Scientist: How does a nanobody grip a surface where hydrophobic side chains and exposed backbone lie among lysines and glutamates? That is the problem at this helix-and-strand site on a winged helix DNA-binding domain-containing protein.

The target sequence is: MYNELDPVLSTPVRLAVVSALIKMKQADFSYLMEITKTTQGNLSHQLKKLNEAEYIEVIKTFKGNYPHTICKLTAKGRKAFEKYVEDIKKYLHL

The starting nanobody is: QVQLVETGGGLVQPGGSLRLSCTASGFISKHSSTTWYRQAPGKQRELVAVINSLDGSTNYTDSVRGRFTISRDNTKNMVYLQMNSLKPEDTAVYYCNVIFNDSWGQGTQVTVSS

The predicted pose of the binder on its target:
């Protein structure tokens, strides 16, 4: 009846990152810091967990001569989020 | 955890070439970018080149663009940095890494003499 919610998506920071990337083509590290309101170290840790799960791609590039980190949602990440939404609807009686 | 091993460094004359190799052991997400950094004495480690896993695109810092080429051999799980037209300013320890990896290898010394 109640399916287990994806543990990778069952933290506020990781859920917020993936939710934002559903709406956006990509997001840089600074934007993700702003919307999650977490520390740089914690965000980096959570992005690593999402990347290890293959839910996001992390692209490193340059903005000027400075390193710039961009995240994008993978097809696997999109499917995982869509399933998470369907599973949580049962908990919310929707 | 990922362990990185860099090889291919050495002493070369200005204008010379070197090819650096990066091997990694342990888990690497197929969605992670692979990077080359360098650190000259008394300076901070700087990003030199990147190859992105998603589209295979490459990016370089301005000082090496046109002289350095990053490439990947997926069959051998290796990443290379071909360094041509080397200058004394390229003297540094060169490190490879993957995104979010906390550990660094020992690096490989590149010295461009005179």
């Amino acid at each position: 009846m109640y399916n287990e919610l994806d543990p990778v998506l069952s933290t506020p920071v990781r859920l917020a990152v993936v939710s934002a990337l559903i709406k956006m083509k990509q997001a840089d590290f600074s934007y993700l810091m702003e919307i999650t309101k977490t520390t740089q170290g914690n965000l980096s840790h959570q992005l690593k967990k999402l990347n290890e799960a293959e839910y996001i791609e992390v692209i490193k590039t340059f903005k000027g001569n400075y390193p710039h980190t961009i995240c994008k949602l993978t097809a696997k990440g999109r499917k995982a989020f869509e399933k998470y939404v369907e599973d949580i609807k049962k908990y919310l009686h929707l | 955890q990922v362990q990185l091993v860099e090889t291919g460094g050495g002493l070369v004359q200005p204008g010379g070439s070197l090819r650096l190799s990066c091997t990694a052991s342990g888990f690497i997400s197929k969605h992670s970018s692979t990077t080359w950094y360098r650190q000259a004495p008394g300076k901070q480690r700087e990003l030199v080149a990147v190859i992105n896993s998603l589209d295979g695109s490459t990016n370089y810092t301005d000082s090496v663009r046109g002289r350095f080429t990053i490439s990947r051999d997926n069959t051998k799980n290796m990443v290379y940095l071909q360094m041509n037209s080397l200058k004394p300013e390229d003297t540094a320890v060169y490190y490879c890494n993957v995104i979010f990896n906390d550990s660094w290898g020992q690096g490989t010394q590149v010295t461009v003499s005179s």

Colleague: All the structures and binding effects here are computed, not measured. Numbering runs sequentially along each chain, with no antibody scheme. In the starting model, the binder's CDR1 loop hydrogen-bonds to the backbone of target Val58, CDR2 and nearby framework residues lie along the same strand, and CDR3 meets the helix around target Leu47 and Lys48.

Scientist: Binder Leu54, in CDR2, rests against target Glu57. Is Leu54Ser a good idea or a bad one for binding?

Colleague: A good idea: predicted affinity rises. Serine stays against Glu57 and hydrogen-bonds to it, while binder Asn59 gains a bond to the backbone of target Lys60. A hydroxyl probably suits the carboxylate better than a hydrocarbon does. This variant becomes the incumbent, the best design so far, on which new mutations are made.

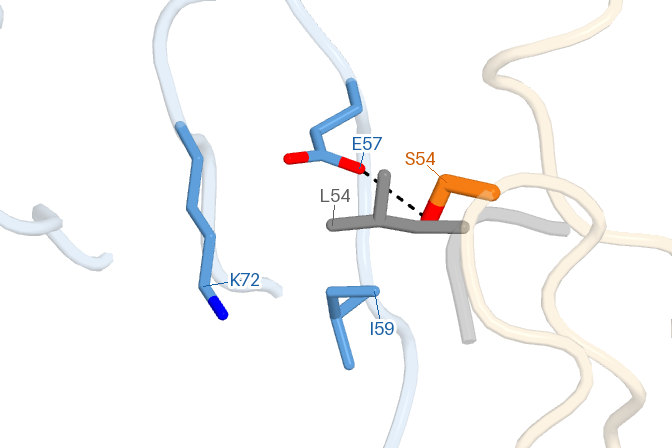
Leu54Ser beside target Glu57, Ile59 and Lys72, with the old side chain gray, the new one orange and target residues blue. These views use one predicted model apiece and draw its polar contacts as dashes; only those that persist from model to model count as bonds in the text.

Scientist: In CDR1, Ser33 hydrogen-bonds to the backbone of target Val58. How is binding affected by Ser33Thr?

Colleague: Negatively, the prediction says. Threonine keeps that bond, so the contacts don't explain why its extra methyl is costly in this setting.

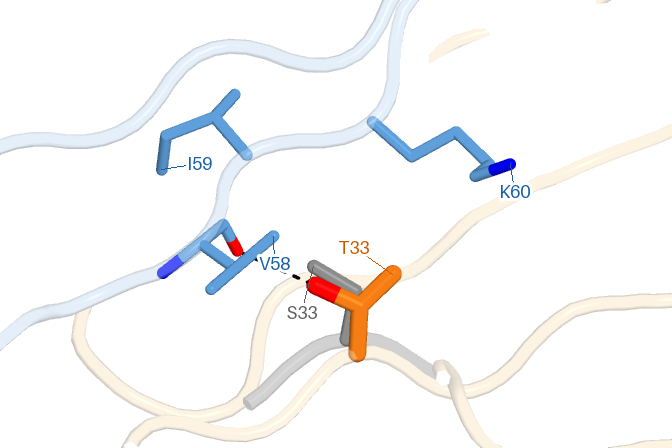
Ser33Thr with target Val58, Ile59 and Lys60.

Scientist: Asp55 in CDR2 only grazes target Ile59. Is the binder improved by Asp55Asn?

Colleague: It appears not; predicted binding hardly changes. Asparagine grazes the same residue, suggesting that the charge here matters little. Asp55 stays.

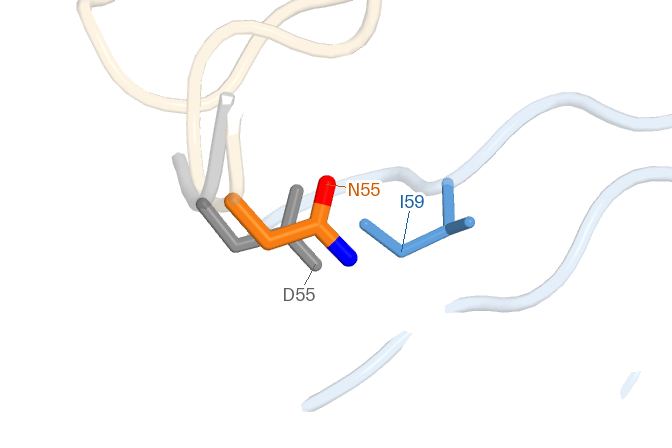
Asp55Asn near target Ile59.

Scientist: Phe100 in CDR3 lies against target Leu47, Lys48 and Val58. Is the Phe100Gln variant worse at binding than the incumbent?

Colleague: Yes, it is predicted to be worse. Glutamine only brushes target Lys48 and Glu52. Binder Ser33 and Thr35 reach target Lys60, and binder Asp102 forms a salt bridge with target Lys48, but binder Phe27 and Ser29 lose their hold on target Glu52 and Asn51. The gains probably cannot replace a ring covering a hydrophobic patch.

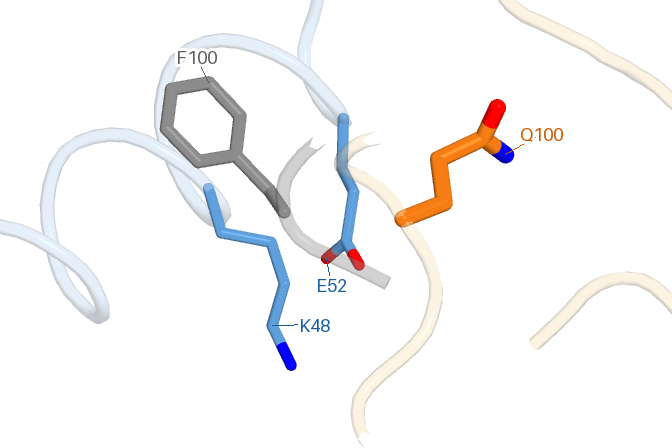
Phe100Gln with target Lys48 and Glu52, the old binder laid onto the new pose.

Scientist: Asn59 in CDR2 touches target Thr61 and Phe62, hydrogen-bonding to that threonine and the backbone of target Lys60. Asn59His: good idea or bad?

Colleague: Neither, really. Modelled binding holds steady. Histidine keeps the target Thr61 and Phe62 contacts but drops the backbone bond. Binder Tyr37 and Asn52 gain contacts with target Lys60, while binder Leu47 leaves it and binder Ser33 loses its bond to target Val58. These shifts may cancel, and Asn59 stays.

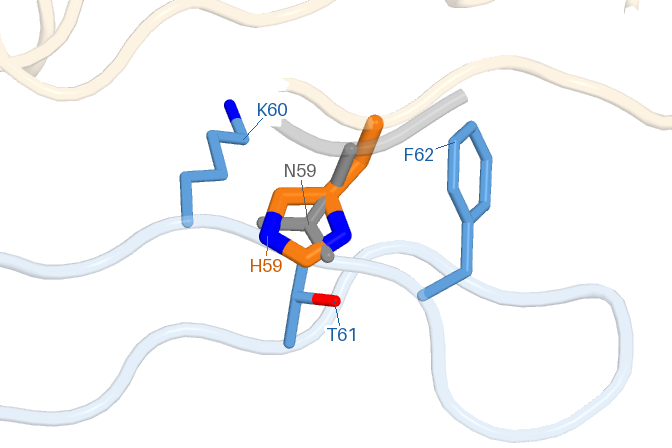
Asn59His with target Lys60, Thr61 and Phe62.

Scientist: Ser32 in CDR1 skims target Asn51 and Val58, while binder Phe100 covers target Leu47, Lys48 and Val58. How do Ser32Asn and Phe100His together affect binding?

Colleague: Negatively, in the model. Asn32 hydrogen-bonds to target Asn51, and His100 keeps the old ring's neighbours while bonding to target Ser44. Binder Asn59 loses its backbone bond. A more polar ring may suit the hydrophobic patch less well, though neither mutation is isolated.

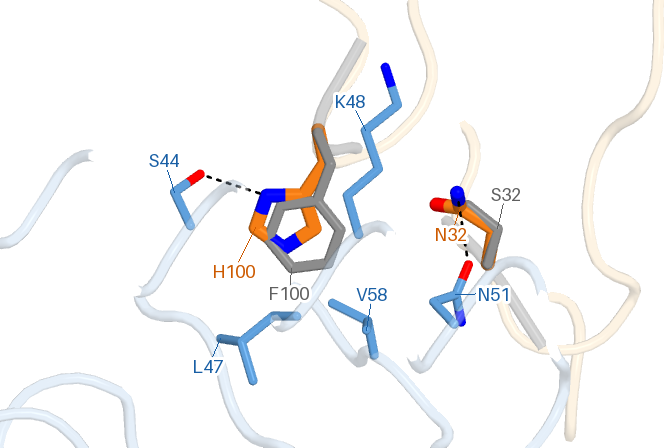
Phe100His and Ser32Asn with target Ser44, Leu47, Lys48, Asn51 and Val58.

Scientist: Lys30 in CDR1 contacts target Glu54, and Ile99 in CDR3 contacts target Val58 and Lys60. Is the binder improved by Lys30His with Ile99Asn?

Colleague: Apparently not; computed binding is about the same. His30 scarcely reaches Glu54. Asn99 keeps Val58, leaves Lys60 and hydrogen-bonds to target Asn51. That bond may offset the losses, which include strand contacts from binder Ser33, Leu47 and Asn59. Neither mutation is kept.

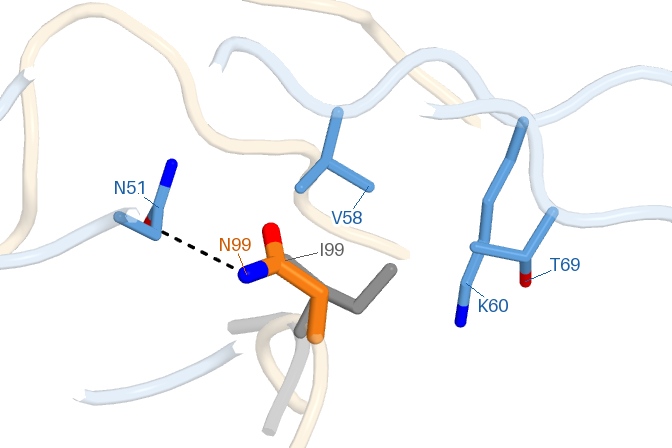
Ile99Asn with target Asn51, Val58, Lys60 and Thr69.

Scientist: Phe27 in CDR1 leans on target Glu52, and Val50 in CDR2 on target Lys60. Does the variant with Phe27Arg and Val50Lys bind worse than the incumbent?

Colleague: Yes, far worse by prediction, and no reliable binding arrangement emerges. Placing a lysine beside target Lys60 could cause repulsion, but there are no trustworthy contacts to show which mutation is responsible.

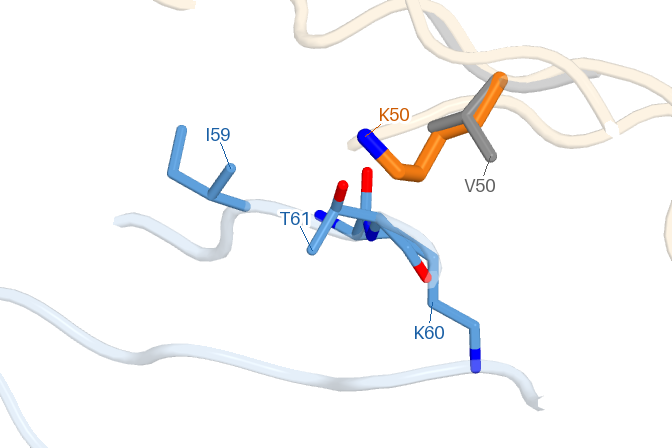
Val50Lys with target Ile59, Lys60 and Thr61, the variant laid onto the earlier design's pose.

Scientist: Binder Asn59 sits along target Lys60 to Phe62, and binder Phe100 spans target Leu47, Lys48 and Val58. Is Asn59Phe plus Phe100Ile a good idea or a bad one?

Colleague: A bad one; predicted binding drops sharply, and the binder's placement becomes uncertain. Phenylalanine cannot make asparagine's side-chain hydrogen bonds, and isoleucine lacks a broad, flat ring. Either loss could matter.

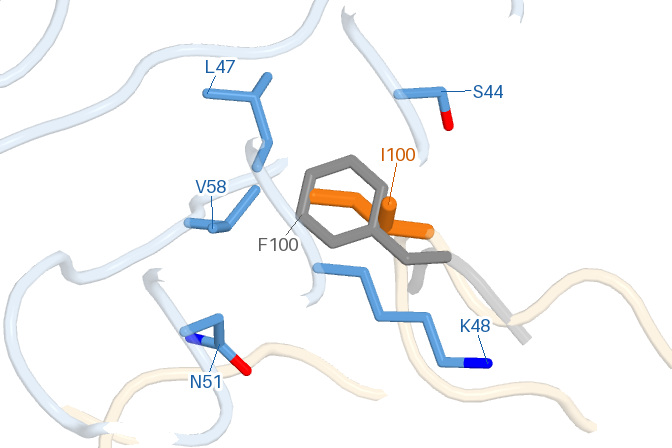
Phe100Ile with target Ser44, Leu47, Lys48, Asn51 and Val58.

Scientist: Asn52 in CDR2 touches target Ile59 and hydrogen-bonds to the backbone of target Lys60. What does Asn52Tyr do to binding?

Colleague: It is predicted to weaken it greatly. Tyrosine keeps those contacts, settles against Lys60 and bonds to target Thr61. However, binder Phe27 and Ser29 lose packing against target Glu52 and Asn51, and binder Asn59 loses its backbone bond. The rigid ring may fit locally at the expense of the wider interface.

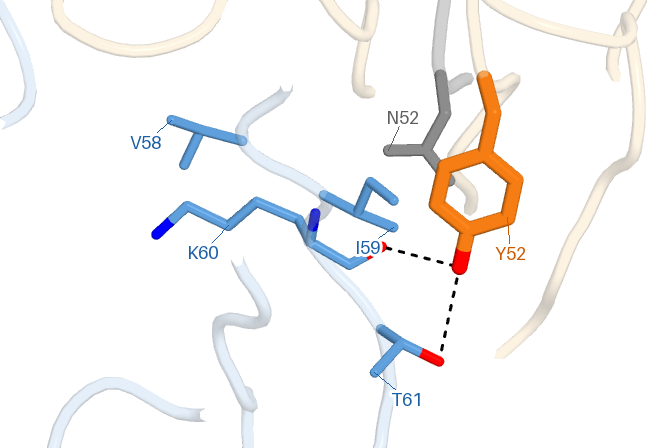
Asn52Tyr with target Val58, Ile59, Lys60 and Thr61.

Scientist: Binder Lys30 meets target Glu54, and binder Ser33 bonds to the backbone of target Val58. Do Lys30Tyr and Ser33Ile improve the design?

Colleague: It appears not; modelled binding is much worse. Tyr30 still meets Glu54, but Ile33 has no lasting contact, and binder Phe27 and Ser29 let go of the target. Losing the hydroxyl at position 33 is a plausible cause, although the tyrosine may contribute.

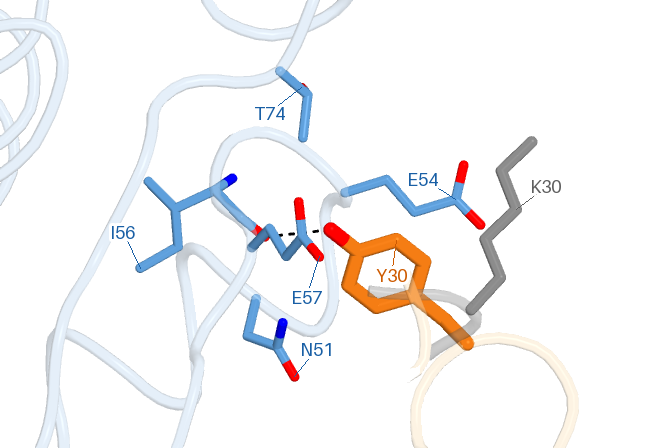
Lys30Tyr with target Asn51, Glu54, Ile56, Glu57 and Thr74.

Scientist: Binder Phe27 touches target Glu52, and binder Asn59 contacts target Lys60, Thr61 and Phe62. Is the variant with Phe27Ile and Asn59Ser worse than the incumbent?

Colleague: No, their predicted binding is comparable. Ile27 makes no stable contact, and binder Ser29 leaves target Asn51. Ser59 loses the backbone bond but still bonds to target Thr61 and touches Phe62. This suggests that the contacts from positions 27 and 29 are dispensable. The incumbent stays.

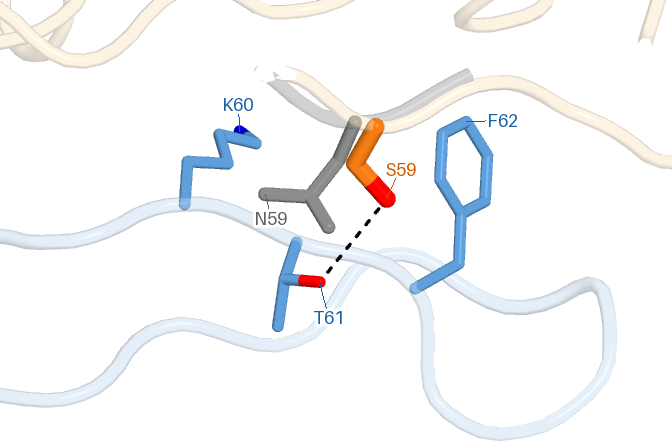
Asn59Ser with target Lys60, Thr61 and Phe62.

Scientist: Take binder Ser33, with its bond to the backbone of target Val58. Ser33His: good idea or bad?

Colleague: Bad idea; expected binding drops. Histidine keeps the bond and reaches target Lys60, while binder Phe27 and Ser29 lose their contacts. Since those seem dispensable, a likelier cause is that the ring fits awkwardly so close to the strand.

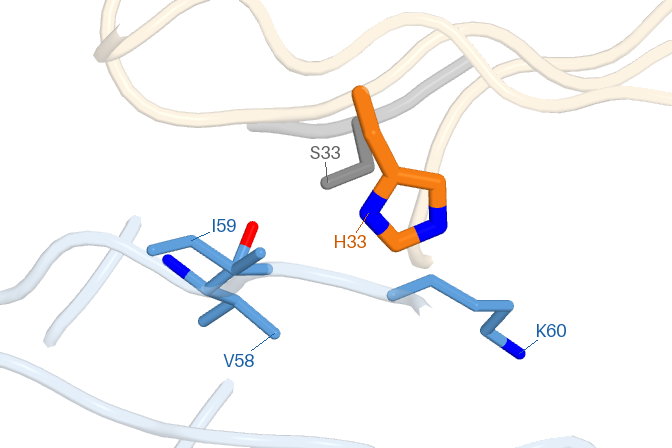
Ser33His with target Val58, Ile59 and Lys60.

Scientist: His31 in CDR1 lies against target Glu54, Glu57 and Thr74, its backbone bonding to target Asn51 and Val58. Binder Asn52 contacts target Ile59 and the Lys60 backbone. How is binding affected by His31Tyr with Asn52Arg?

Colleague: Positively, and by a large predicted margin. Tyr31 keeps histidine's contacts. Arg52 stays on Ile59 and trades the backbone bond for a salt bridge with target Glu57, despite the like charge of target Lys72 nearby. Binder Thr35 gains contact with target Lys60, while binder Phe27 and Ser29 disengage. The salt bridge is an attractive explanation, but the larger ring at 31 may help too. Both mutations enter the incumbent.

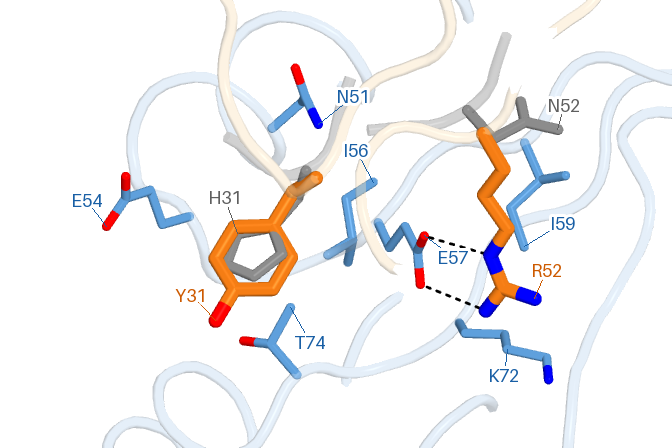
His31Tyr and Asn52Arg with target Asn51, Glu54, Glu57, Ile59, Lys72 and Thr74.

Scientist: Binder Tyr31 now covers target Glu54, Glu57 and Thr74, while binder Asn59 bonds to target Thr61 and touches Phe62. Is the binder improved by Tyr31Asn with Asn59Met?

Colleague: It seems not; computed binding worsens. Asn31 retains the backbone bonds and the Glu57 contact but leaves Glu54 and Thr74. Met59 touches target Thr61 and Phe62 without hydrogen bonding, and binder Ser33 loses the bond it makes in the incumbent to the backbone of target Lys60. Reduced coverage and lost hydrogen bonds could each contribute.

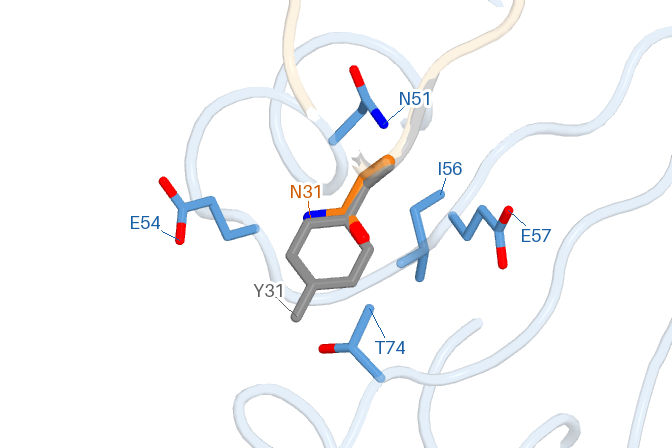
Tyr31Asn with target Asn51, Glu54, Ile56, Glu57 and Thr74.

Scientist: Binder Arg52 pairs with target Glu57 and rests on Ile59, whereas Ser57 in CDR2 has no persistent target contact. Is the variant with Arg52Asn and Ser57Lys worse than the incumbent?

Colleague: Yes, it is predicted to bind far worse. Asn52 merely brushes target Ile59 and Lys60, and Lys57 finds no steady partner, though binder Ser33 regains its bond to target Val58. The drop with Tyr31 still present supports a role for the salt bridge, but the added lysine could also hurt.

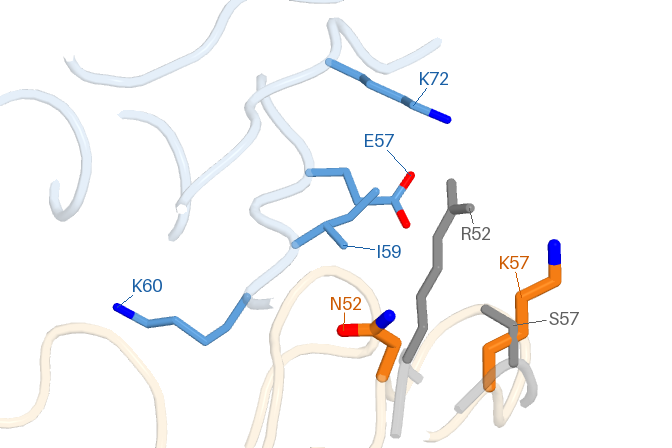
Arg52Asn and Ser57Lys with target Glu57, Ile59, Lys60 and Lys72.

Scientist: Thr34 in CDR1 has no regular contact with the target. Is Thr34Met a good idea or a bad one?

Colleague: Neither; predicted affinity holds steady. Methionine doesn't engage the target either, which may be why. Binder Ser33 gains a bond to the backbone of target Val58, and binder Val50 reaches target Phe62, without evident benefit. Thr34 stays.

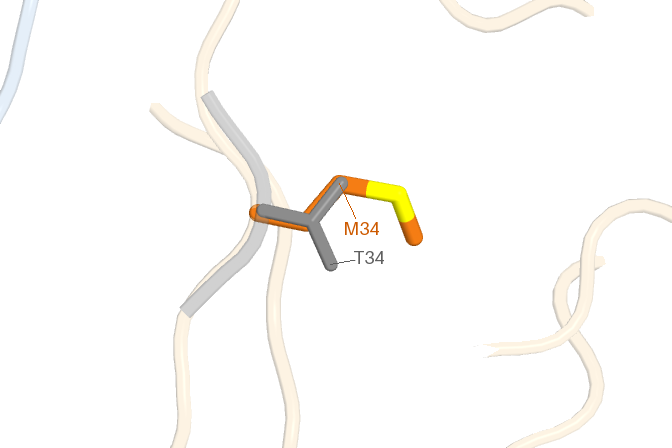
Thr34Met, with no target residue close enough to be drawn.

Scientist: Binder Ser33 bonds to the backbone of target Lys60, and Gly56 in CDR2 makes no lasting contact. How do Ser33Thr and Gly56Asp affect binding?

Colleague: Positively, according to the prediction. Thr33 bonds to the backbones of target Val58 and Lys60 and nestles against that lysine, while Asp56 has no steady partner. Ser33Thr alone is unfavorable in the earlier design, so its value may depend on Tyr31 and Arg52, or Asp56 may help indirectly through charge or loop shape. Both mutations are carried forward.

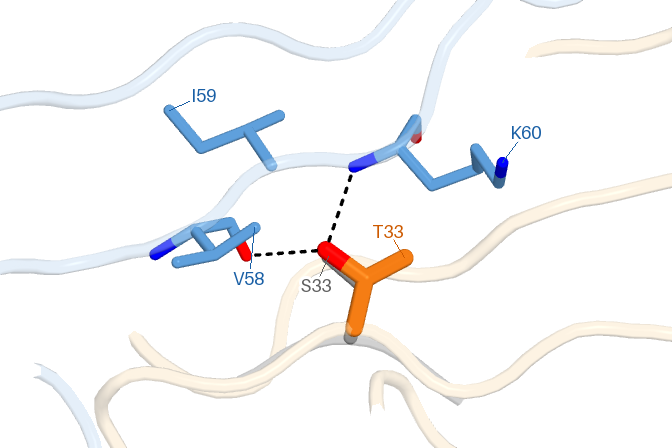
Ser33Thr beside target Val58, Ile59 and Lys60.

Scientist: Binder Tyr31 touches target Glu54, Glu57 and Thr74, with backbone bonds to target Asn51 and Val58. Does the Tyr31Pro variant bind worse than the incumbent?

Colleague: Yes, far worse in the model, with no dependable placement on the target. Proline lacks a backbone NH and constrains the loop, so it probably disrupts pairing with the strand as well as removing the aromatic surface.

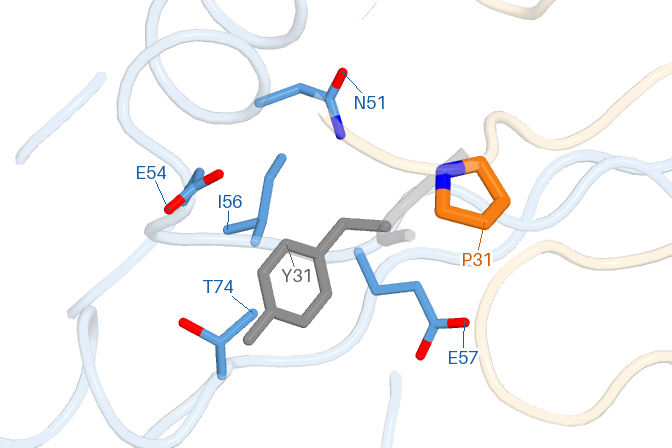
Tyr31Pro with target Asn51, Glu54, Glu57 and Thr74, the variant laid onto the earlier design's pose.

Scientist: Which design comes out best overall?

Colleague: The one carrying His31Tyr, Ser33Thr, Asn52Arg, Leu54Ser and Gly56Asp. It is predicted to bind far better than the start, with a confidently modelled interface.

Its sequence is: QVQLVETGGGLVQPGGSLRLSCTASGFISKYSTTTWYRQAPGKQRELVAVIRSSDDSTNYTDSVRGRFTISRDNTKNMVYLQMNSLKPEDTAVYYCNVIFNDSWGQGTQVTVSS

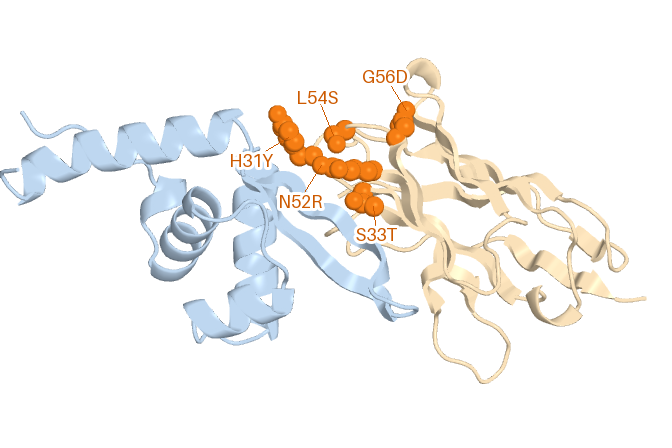
The whole final complex, with the target pale blue, the binder pale orange and side chains that differ from the start as orange spheres.

Scientist: So what does this target want from a binder?

Colleague: The predictions favor hydrogen bonds to its exposed strand, supported by packing on either side. At binder position 31, that means an aromatic residue whose backbone can pair with target Val58. At 33, it means a small hydroxyl side chain, with the choice of serine or threonine apparently depending on context. Target Glu57 is best served by polar partners, serine at binder 54 and probably arginine at 52. Phenylalanine at binder 100 is favored over the patch formed by target Leu47, Lys48 and Val58.

Around that core, binder Leu47, Val50 and Ile99 flank target Lys60, binder Asp102 pairs with target Lys48, and binder Thr61 and Asp62 hydrogen-bond to target Asn65. Binder position 59 appears to accept several polar residues that can bond to target Thr61.

The predictions argue against proline at binder 31, bulk at 33, tyrosine at 52 and polar replacements at 100. Lysine at 50 and isoleucine at 100 are also suspect, though each appears only alongside another mutation. An added hydrogen bond does not by itself promise better predicted binding, because the rest of the interface has to stay seated.